The surface covered by the nanobody was a largely helical face of 4a-hydroxytetrahydrobiopterin dehydratase from Jeotgalibacillus, where acidic and basic side chains lay among a few aromatic and small polar ones. All structures were predicted, and the effect of each edit on binding was computed from them rather than measured.

Target sequence: MMKLSNEQIEERLSTLINWEINEKGEIEKEFIFDSYLSGIDFSGKVGNEAENKAHHPEITIQFKKVIIRSKTHDSDGLTEKDFSLAHAVERLYDY

Starting nanobody sequence: QVQLAETGGGLVQPGGARTLSCAASESVSSLNVVGWYRQAPGKPRELVAEIIDGGWLVYGDSLKGRFTISRDNAANTVNLQMNNLAPEDTALYYCNADLWVGLKIYQYWGQGTQVTVSS

Co-folded model of the target and the binder:
């Protein structure tokens, strides 16, 4: 899996809503919920998608907020897999 | 609302090739994600290949370049070309799509088509 160029990253980010690159070079988005348990449920569904895609994000669960962070460790950067996961995560949030 | 119908499954010999086709009830160019997943008995469903936002391709790690996904807008299908098939490729293959309606994203699945590679 090849590390994406900065131009490719910008193109991929434009297909997502409010994802940004953090100081560690990960794509990152915060998701807000009406309850703590809704965030837990969301996090479990993200985990299932990660297993199906064989690509796993960092999931941080806070009070009524979940933060998803992804990069491809083996490539020391961002790959198409990071964005495939992000698209699946966005689908799950509309619950 | 979106119906997906897979064809092309069946029995194939090791080393063989097969093309799976997925017909959609909506224009495939209007779907945000279209792709293929597979599930062998007793194993979790895994991504085979997908096309995101009408253009860019993602493949599962285990395929080693043997599979190619494509979209045929004239036929309104999403096709999976599978080459050099091996017994580990035996699985039920599902077509999958995401459709945005306003701010909501809906996921649709076909019923699956069985590919069986003889040992």
């Amino acid at each position: 899996m090849m590390k994406l160029s900065n131009e490719q990253i910008e193109e991929r980010l434009s297909t997502l809503i409010n994802w940004e690159i953090n100081e560690k070079g990960e794509i990152e988005k915060e998701f807000i919920f009406d309850s703590y348990l809704s965030g837990i449920d969301f996090s479990g569904k993200v985990g299932n998608e990660a297993e199906n895609k064989a690509h796993h994000p960092e999931i941080t669960i806070q009070f009524k907020k979940v933060i998803i962070r992804s990069k491809t460790h083996d490539s020391d950067g961002l790959t198409e897999k990071d964005f495939s996961l992000a698209h699946a995560v966005e689908r799950l949030y509309d619950y | 609302q979106v119906q997906l119908a897979e064809t092309g499954g069946g029995l194939v010999q090791p080393g063989g090739a097969r093309t799976l086709s997925c017909a959609a009830s909506e224009s495939v160019s209007s779907l945000n994600v279209v792709g293929w997943y597979r599930q062998a008995p007793g194993k979790p469903r895994e991504l085979v290949a997908e096309i995101i936002d009408g253009g860019w391709l993602v493949y599962g790690d285990s395929l080693k370049g043997r599979f190619t996904i494509s979209r045929d807008n004239a036929a309104n299908t999403v096709n999976l070309q599978m080459n050099n098939l091996a017994p580990e490729d035996t699985a039920l293959y599902y077509c999958n799509a995401d459709l945005w309606v306003g701010l909501k994203i809906y996921q649709y699945w076909g019923q699956g088509t069985q590919v069986t590679v003889s040992s």

Residues were numbered sequentially along each chain, not by an antibody scheme. In the starting binder's framework, Tyr37 and Leu47 met target Lys53, Leu47 formed a backbone hydrogen bond with target Asn52, and Asp61 paired with target Lys81. CDR2 lay across the helix bearing target Phe83, Ser84 and His87, while CDR3 gathered around target Arg91. Each mutant was made from, and compared with, the best design at that point, termed the parent.

The first edit, Trp56Phe, replaced a CDR2 tryptophan that rested against target Arg12, Glu80, Phe83 and His87. The mutant was expected to be a much stronger binder and became the parent. Phe56 packed against target Glu11 and Arg12, which suggested that a smaller ring sat more comfortably along the aliphatic portions of these charged side chains.

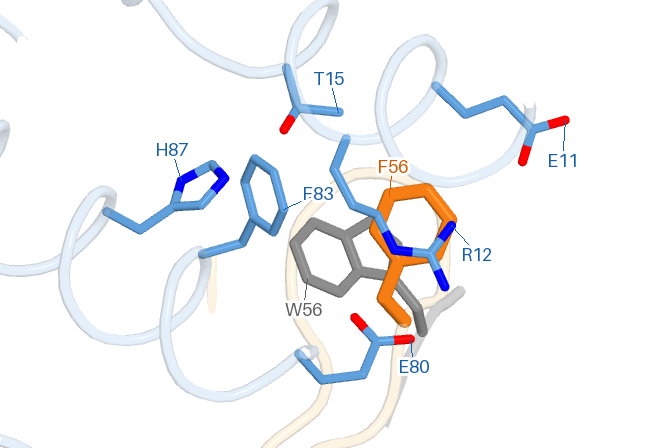
Trp56Phe near target Glu11, Arg12, Glu80, Phe83 and His87, with the old side chain gray, the new one orange and target residues blue. Here and below, any dashes link polar atoms that lie close in one sampled model; the text goes by what most predictions agree on, which may be fewer bonds.

Val34Leu enlarged a CDR1 residue that had no stable contact with the target. This edit was computed to be unfavorable and was discarded. Leu34 also stayed out of the interface, but binder Phe56 exchanged target Glu11 for Glu80 and Phe83, and binder Leu103 settled against target Tyr95. The extra bulk may have acted indirectly by shifting the binding loops.

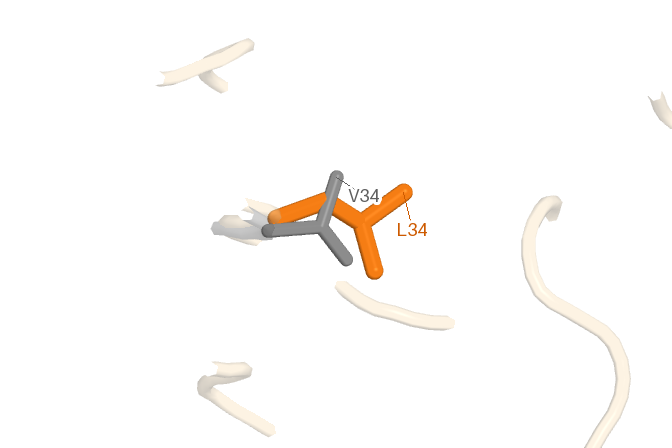
Val34Leu, with no target residue near enough to be drawn.

Ile52Ser/Phe56Asp altered CDR2 where Ile52 lay against target Phe83, Ser84 and His87, and Phe56 against target Glu11 and Arg12. A far weaker binder was expected, and the parent was kept. The complex could not be modelled with confidence. Loss of nonpolar packing was a plausible cause, although the two edits could not be assessed separately.

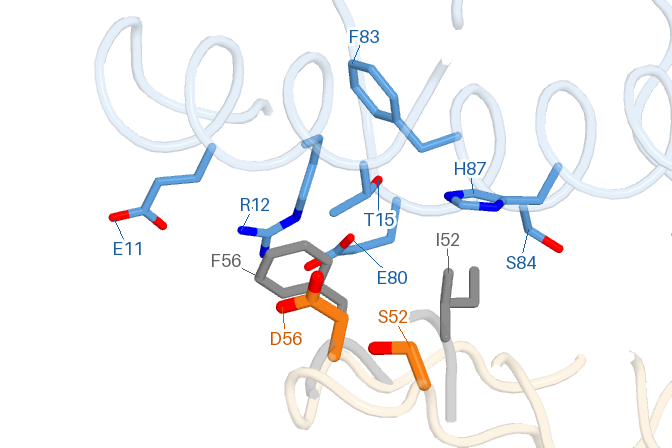
Ile52Ser/Phe56Asp overlaid on the parent's pose, with target Glu11, Arg12, Phe83, Ser84 and His87.

In CDR2, Glu50Tyr replaced a carboxylate that formed a salt bridge with target Lys53 and a hydrogen bond with target Ser84. The change was computed to be highly unfavorable, and no reliable binding mode emerged. A neutral, bulky ring could not reproduce the charge pairing and may also have crowded the site.

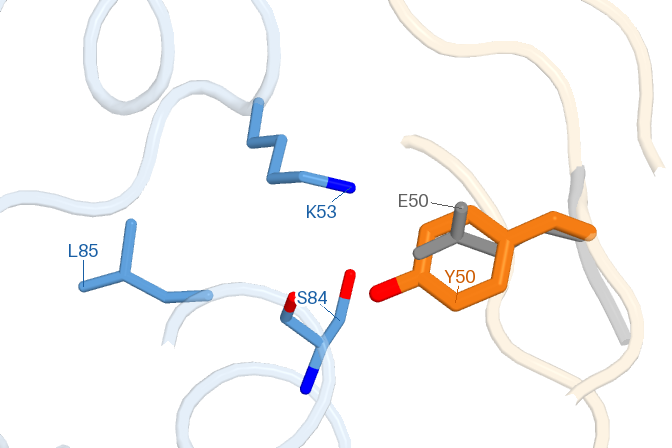
Glu50Tyr overlaid on the parent's pose, beside target Lys53, Ser84 and Leu85.

Val58Tyr acted on a CDR2 valine that nestled against target Glu80, Lys81 and Ser84. This mutant was expected to be a much weaker binder than the parent. Its placement on the target was uncertain, perhaps because a position so close to the helix left too little room for tyrosine.

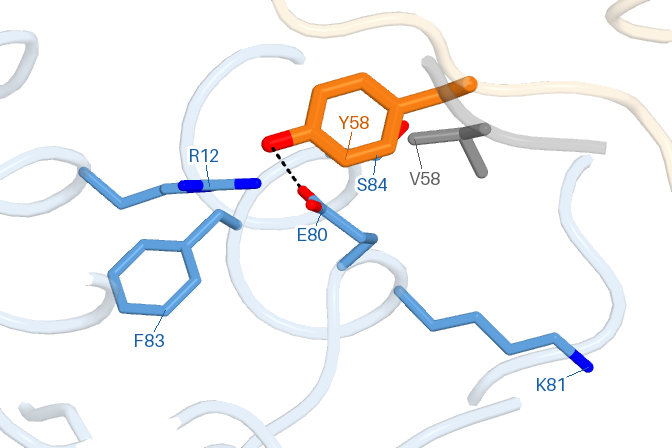
Val58Tyr with target Glu80, Lys81 and Ser84.

Gln107Glu introduced a charge in CDR3, where the glutamine lay along target Arg91 and hydrogen-bonded to it. The edit was computed to be unfavorable, even though Glu107 kept the packing and formed a salt bridge with that arginine. Binder Asp98 had paired with Arg91 from the start, so another carboxylate may have gained too little to repay the cost of shedding water.

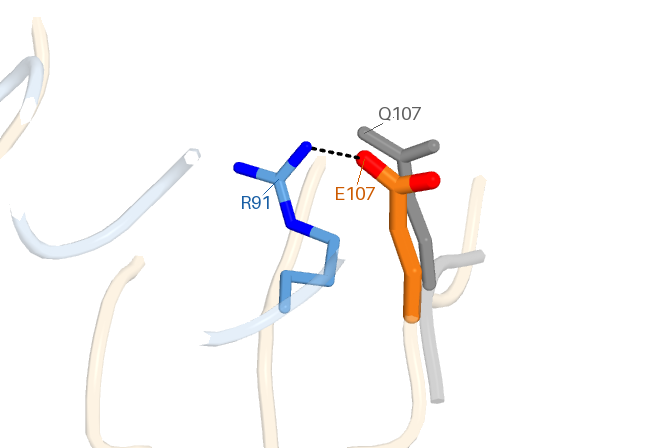
Gln107Glu beside target Arg91.

The CDR3 mutant Leu103Phe/Lys104Arg changed residues that only grazed target Tyr95 and Asp94, respectively. It was expected to be a weaker binder and was not retained. Phe103 found no lasting partner, and Arg104 remained at the fringe of target Asp94. The larger side chains apparently added nothing useful, though the contacts did not reveal which was responsible for the decline.

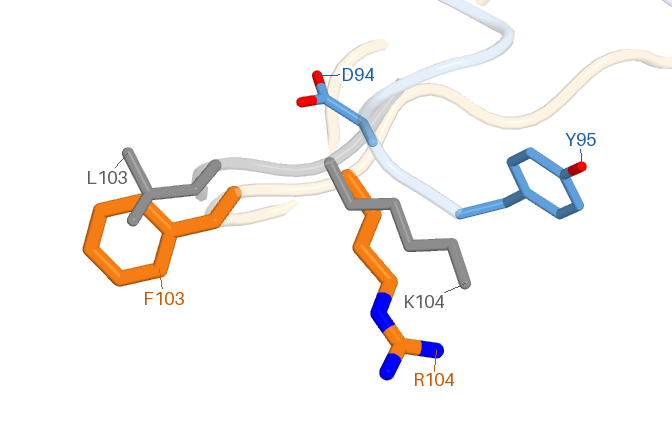
Leu103Phe/Lys104Arg with target Asp94 and Tyr95.

Phe56Ile exchanged the ring lying on target Glu11 and Arg12 for a branched aliphatic group. The substitution was computed to be strongly unfavorable and left the complex without a dependable model. Hydrophobicity alone thus seemed insufficient here, and the flat face of the ring probably mattered.

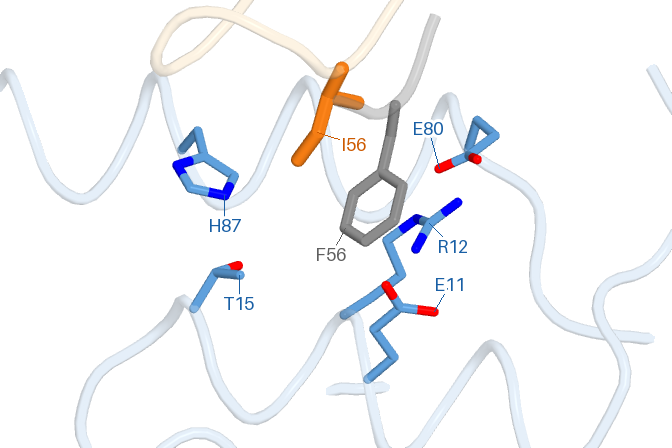
Phe56Ile near target Glu11, Arg12 and Thr15.

Ile52Leu/Val101Ile combined an edit at the CDR2 contact with target Phe83, Ser84 and His87 and another at a CDR3 position lacking a steady partner. Together they were computed to be favorable, and both were carried into the new parent. Leu52 touched the same residues as isoleucine had, Ile101 made no persistent contact, and binder Trp100 gained packing against target Tyr95. The nanobody may have been subtly reseated, but this mutant alone could not show by which edit.

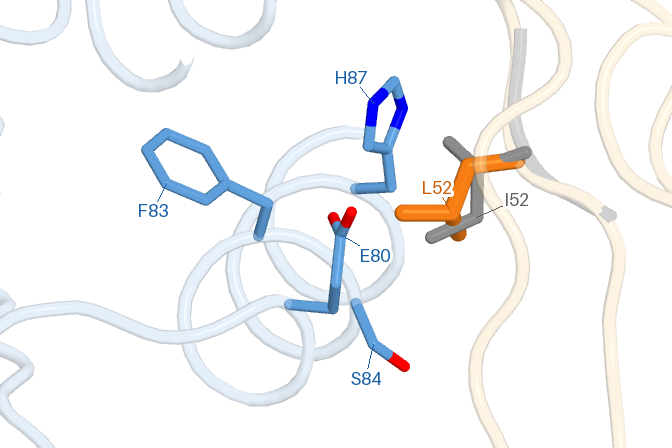
Ile52Leu with target Glu80, Phe83, Ser84 and His87.

Leu52Ile reverted the leucine on target Phe83, Ser84 and His87 while leaving binder Ile101 in place. The revertant was expected to be a weaker binder, so leucine stayed. Ile52 reached only Ser84 and His87, binder Phe56 lost target Glu11, and binder Trp100 lost target Tyr95. This isolated a contribution from Leu52, whose branching farther from the backbone probably fitted the helix better.

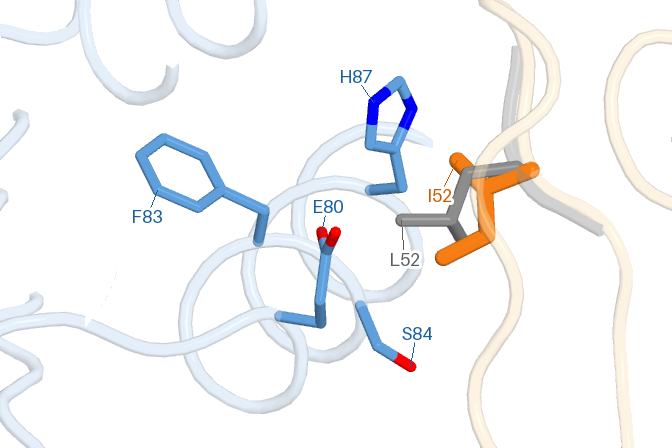
Leu52Ile beside target Phe83, Ser84 and His87.

Lys104Tyr removed a CDR3 lysine that, in the current parent, formed a salt bridge with target Asp94. This was computed to be unfavorable. Tyr104 did not engage the target consistently, and binder Trp100 no longer rested on target Tyr95, suggesting that the charge pair helped to hold this part of the loop in place.

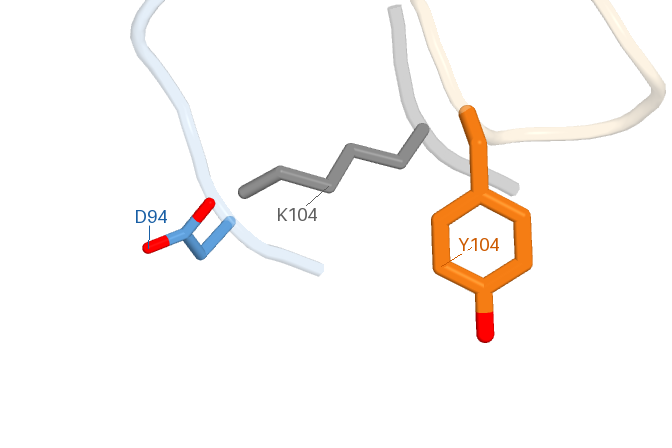
Lys104Tyr next to target Asp94.

In Glu50Thr/Phe56Glu, the edits fell on the glutamate bonded to target Lys53 and Ser84 and on the ring covering target Glu11 and Arg12. The pair was computed to be very unfavorable, and no trustworthy arrangement of the chains was found. Threonine could not supply the salt bridge, and glutamate offered no aromatic face; either loss might have sufficed.

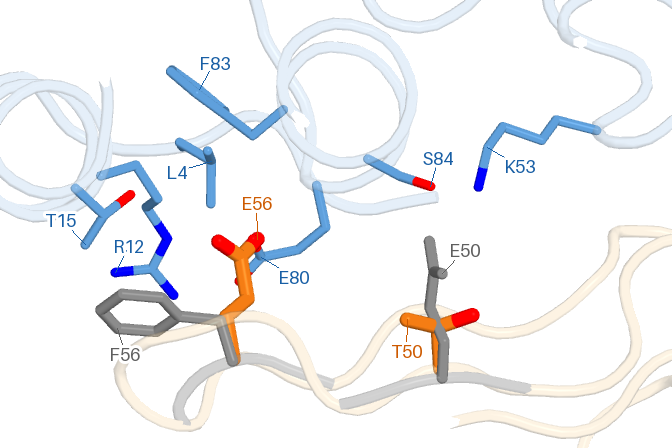
Glu50Thr/Phe56Glu overlaid on the parent's pose, with target Arg12, Lys53, Glu80 and Ser84.

Leu52Ala trimmed the side chain on target Phe83, Ser84 and His87 to a methyl group. The result was expected to be a far weaker binder. Ala52 lost these contacts and merely brushed target Arg12, while binder Phe56 picked up target Glu80 and binder Trp100 left target Tyr95. Leucine therefore appeared both to fill space against the helix and to position the surrounding interface.

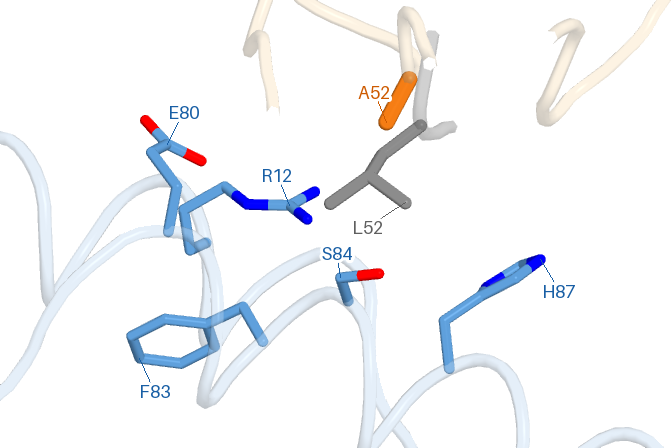
Leu52Ala with target Arg12, Phe83, Ser84 and His87.

Phe56Tyr added a hydroxyl to the ring that contacted target Glu11 and Arg12. The addition was computed to be unfavorable. Tyr56 kept only the contact with Arg12, and the packing of binder Trp100 on target Tyr95 disappeared. Accommodating the polar tip may have displaced the ring enough to affect CDR3.

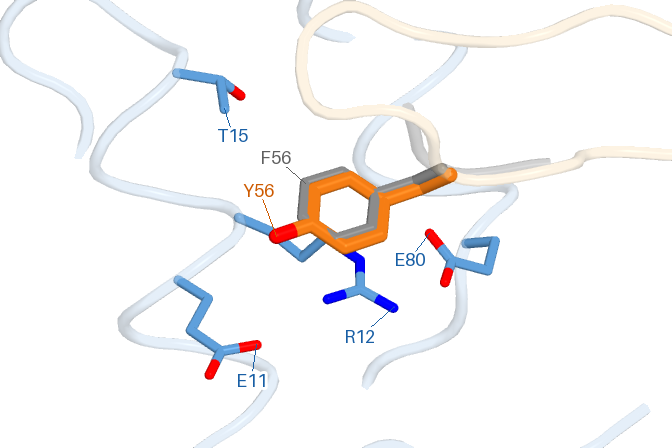
Phe56Tyr near target Glu11, Arg12, Thr15 and Glu80.

With Phe56Arg, a flexible cationic side chain took the place of the same ring on target Glu11 and Arg12. A much weaker binder was expected, and its orientation could not be established. Any attraction to Glu11 was presumably outweighed by the loss of ring packing or by repulsion from Arg12.

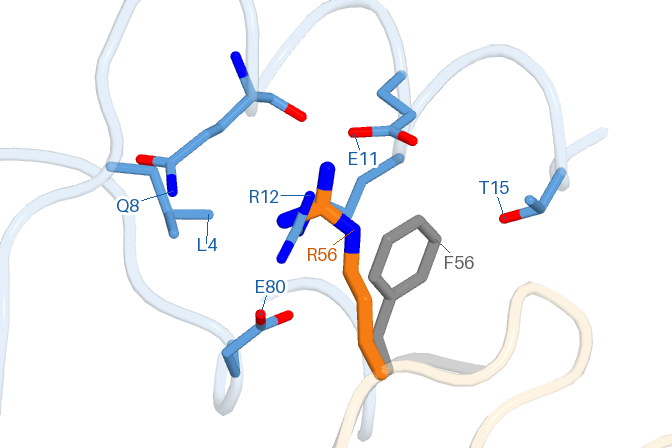
Phe56Arg overlaid on the parent's pose, among target Gln8, Glu11, Arg12 and Glu80.

Gln107Lys replaced the CDR3 amide that packed against and hydrogen-bonded to target Arg91. The edit was computed to be severely unfavorable and yielded no convincing complex. A positive charge beside the arginine was the likely difficulty. Since glutamate had also fallen short, the position seemed best served by a neutral hydrogen-bonding group.

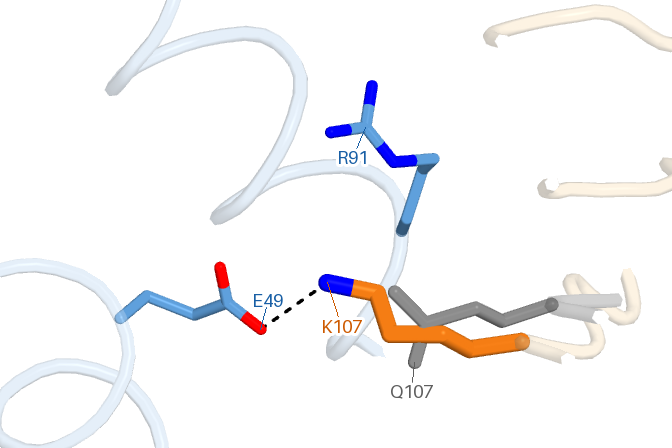
Gln107Lys with target Glu49 and Arg91.

Leu52Gln/Phe56Leu changed both the leucine on target Phe83, Ser84 and His87 and the phenylalanine on target Glu11 and Arg12. This mutant was expected to be a far weaker binder, and the parent again stood. Its contacts could not be assigned reliably. A polar amide at a packing site and the absence of the ring were both reasonable explanations, but their effects were not separable.

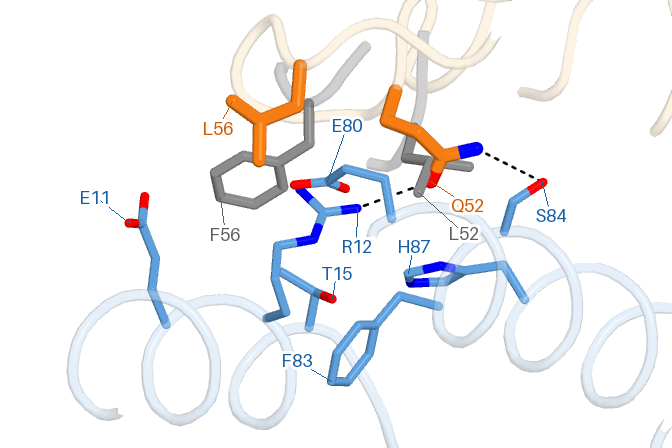
Leu52Gln/Phe56Leu with target Glu11, Arg12, Phe83, Ser84 and His87.

Asp53Pro substituted a CDR2 aspartate that made only glancing contact with target Thr15 and His87. The edit was computed to be highly favorable and was adopted. Pro53 packed against both residues. Its compact nonpolar ring probably suited this spot better than a solvated carboxylate, and its restricted backbone may have steadied the loop next to binder Leu52.

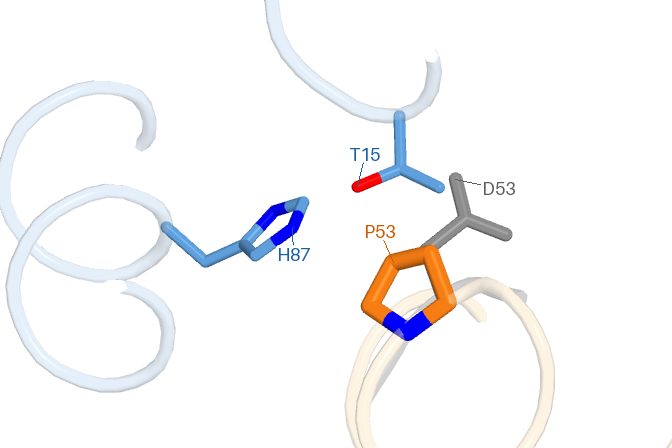
Asp53Pro beside target Thr15 and His87.

The best design overall was therefore Ile52Leu/Asp53Pro/Trp56Phe/Val101Ile. Its interface was predicted with confidence, and it was expected to be a much stronger binder than the starting nanobody.

Final sequence: QVQLAETGGGLVQPGGARTLSCAASESVSSLNVVGWYRQAPGKPRELVAEILPGGFLVYGDSLKGRFTISRDNAANTVNLQMNNLAPEDTALYYCNADLWIGLKIYQYWGQGTQVTVSS

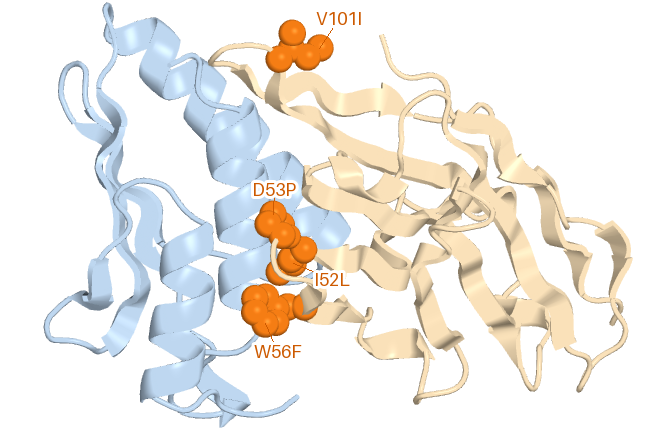
The whole final complex, with the target pale blue, the binder pale orange and the side chains that differ from the start as orange spheres.

Against this target, the predictions favored a CDR2 with closely fitted nonpolar side chains: leucine at binder position 52 on target Phe83, Ser84 and His87, proline at 53 on target Thr15 and His87, phenylalanine at 56 on target Glu11 and Arg12, and a compact valine at 58 beside target Glu80 and Ser84. Around this patch they favored keeping matched polar partners, with acidic Glu50 for target Lys53 and Ser84, basic Lys104 for target Asp94, and neutral Gln107 for target Arg91. The final model also placed binder Asp98 and Ile105 on target Arg91 and binder Trp100 on target Ile17 and Tyr95, and it preserved the framework contacts, although none of these positions was edited. Binder Ile101 was carried along without evidence of a benefit of its own.

The predictions disfavored shrinking binder position 52 or moving its branch point, removing or enlarging the phenyl ring at 56, placing tyrosine at 50, 58 or 104, and putting either charge at 107. Added bulk at 34, or at 103 and 104 together, was also unfavorable. Predicted binding improved through changes in side-chain shape at existing points of contact, with the surrounding charge pairs left intact.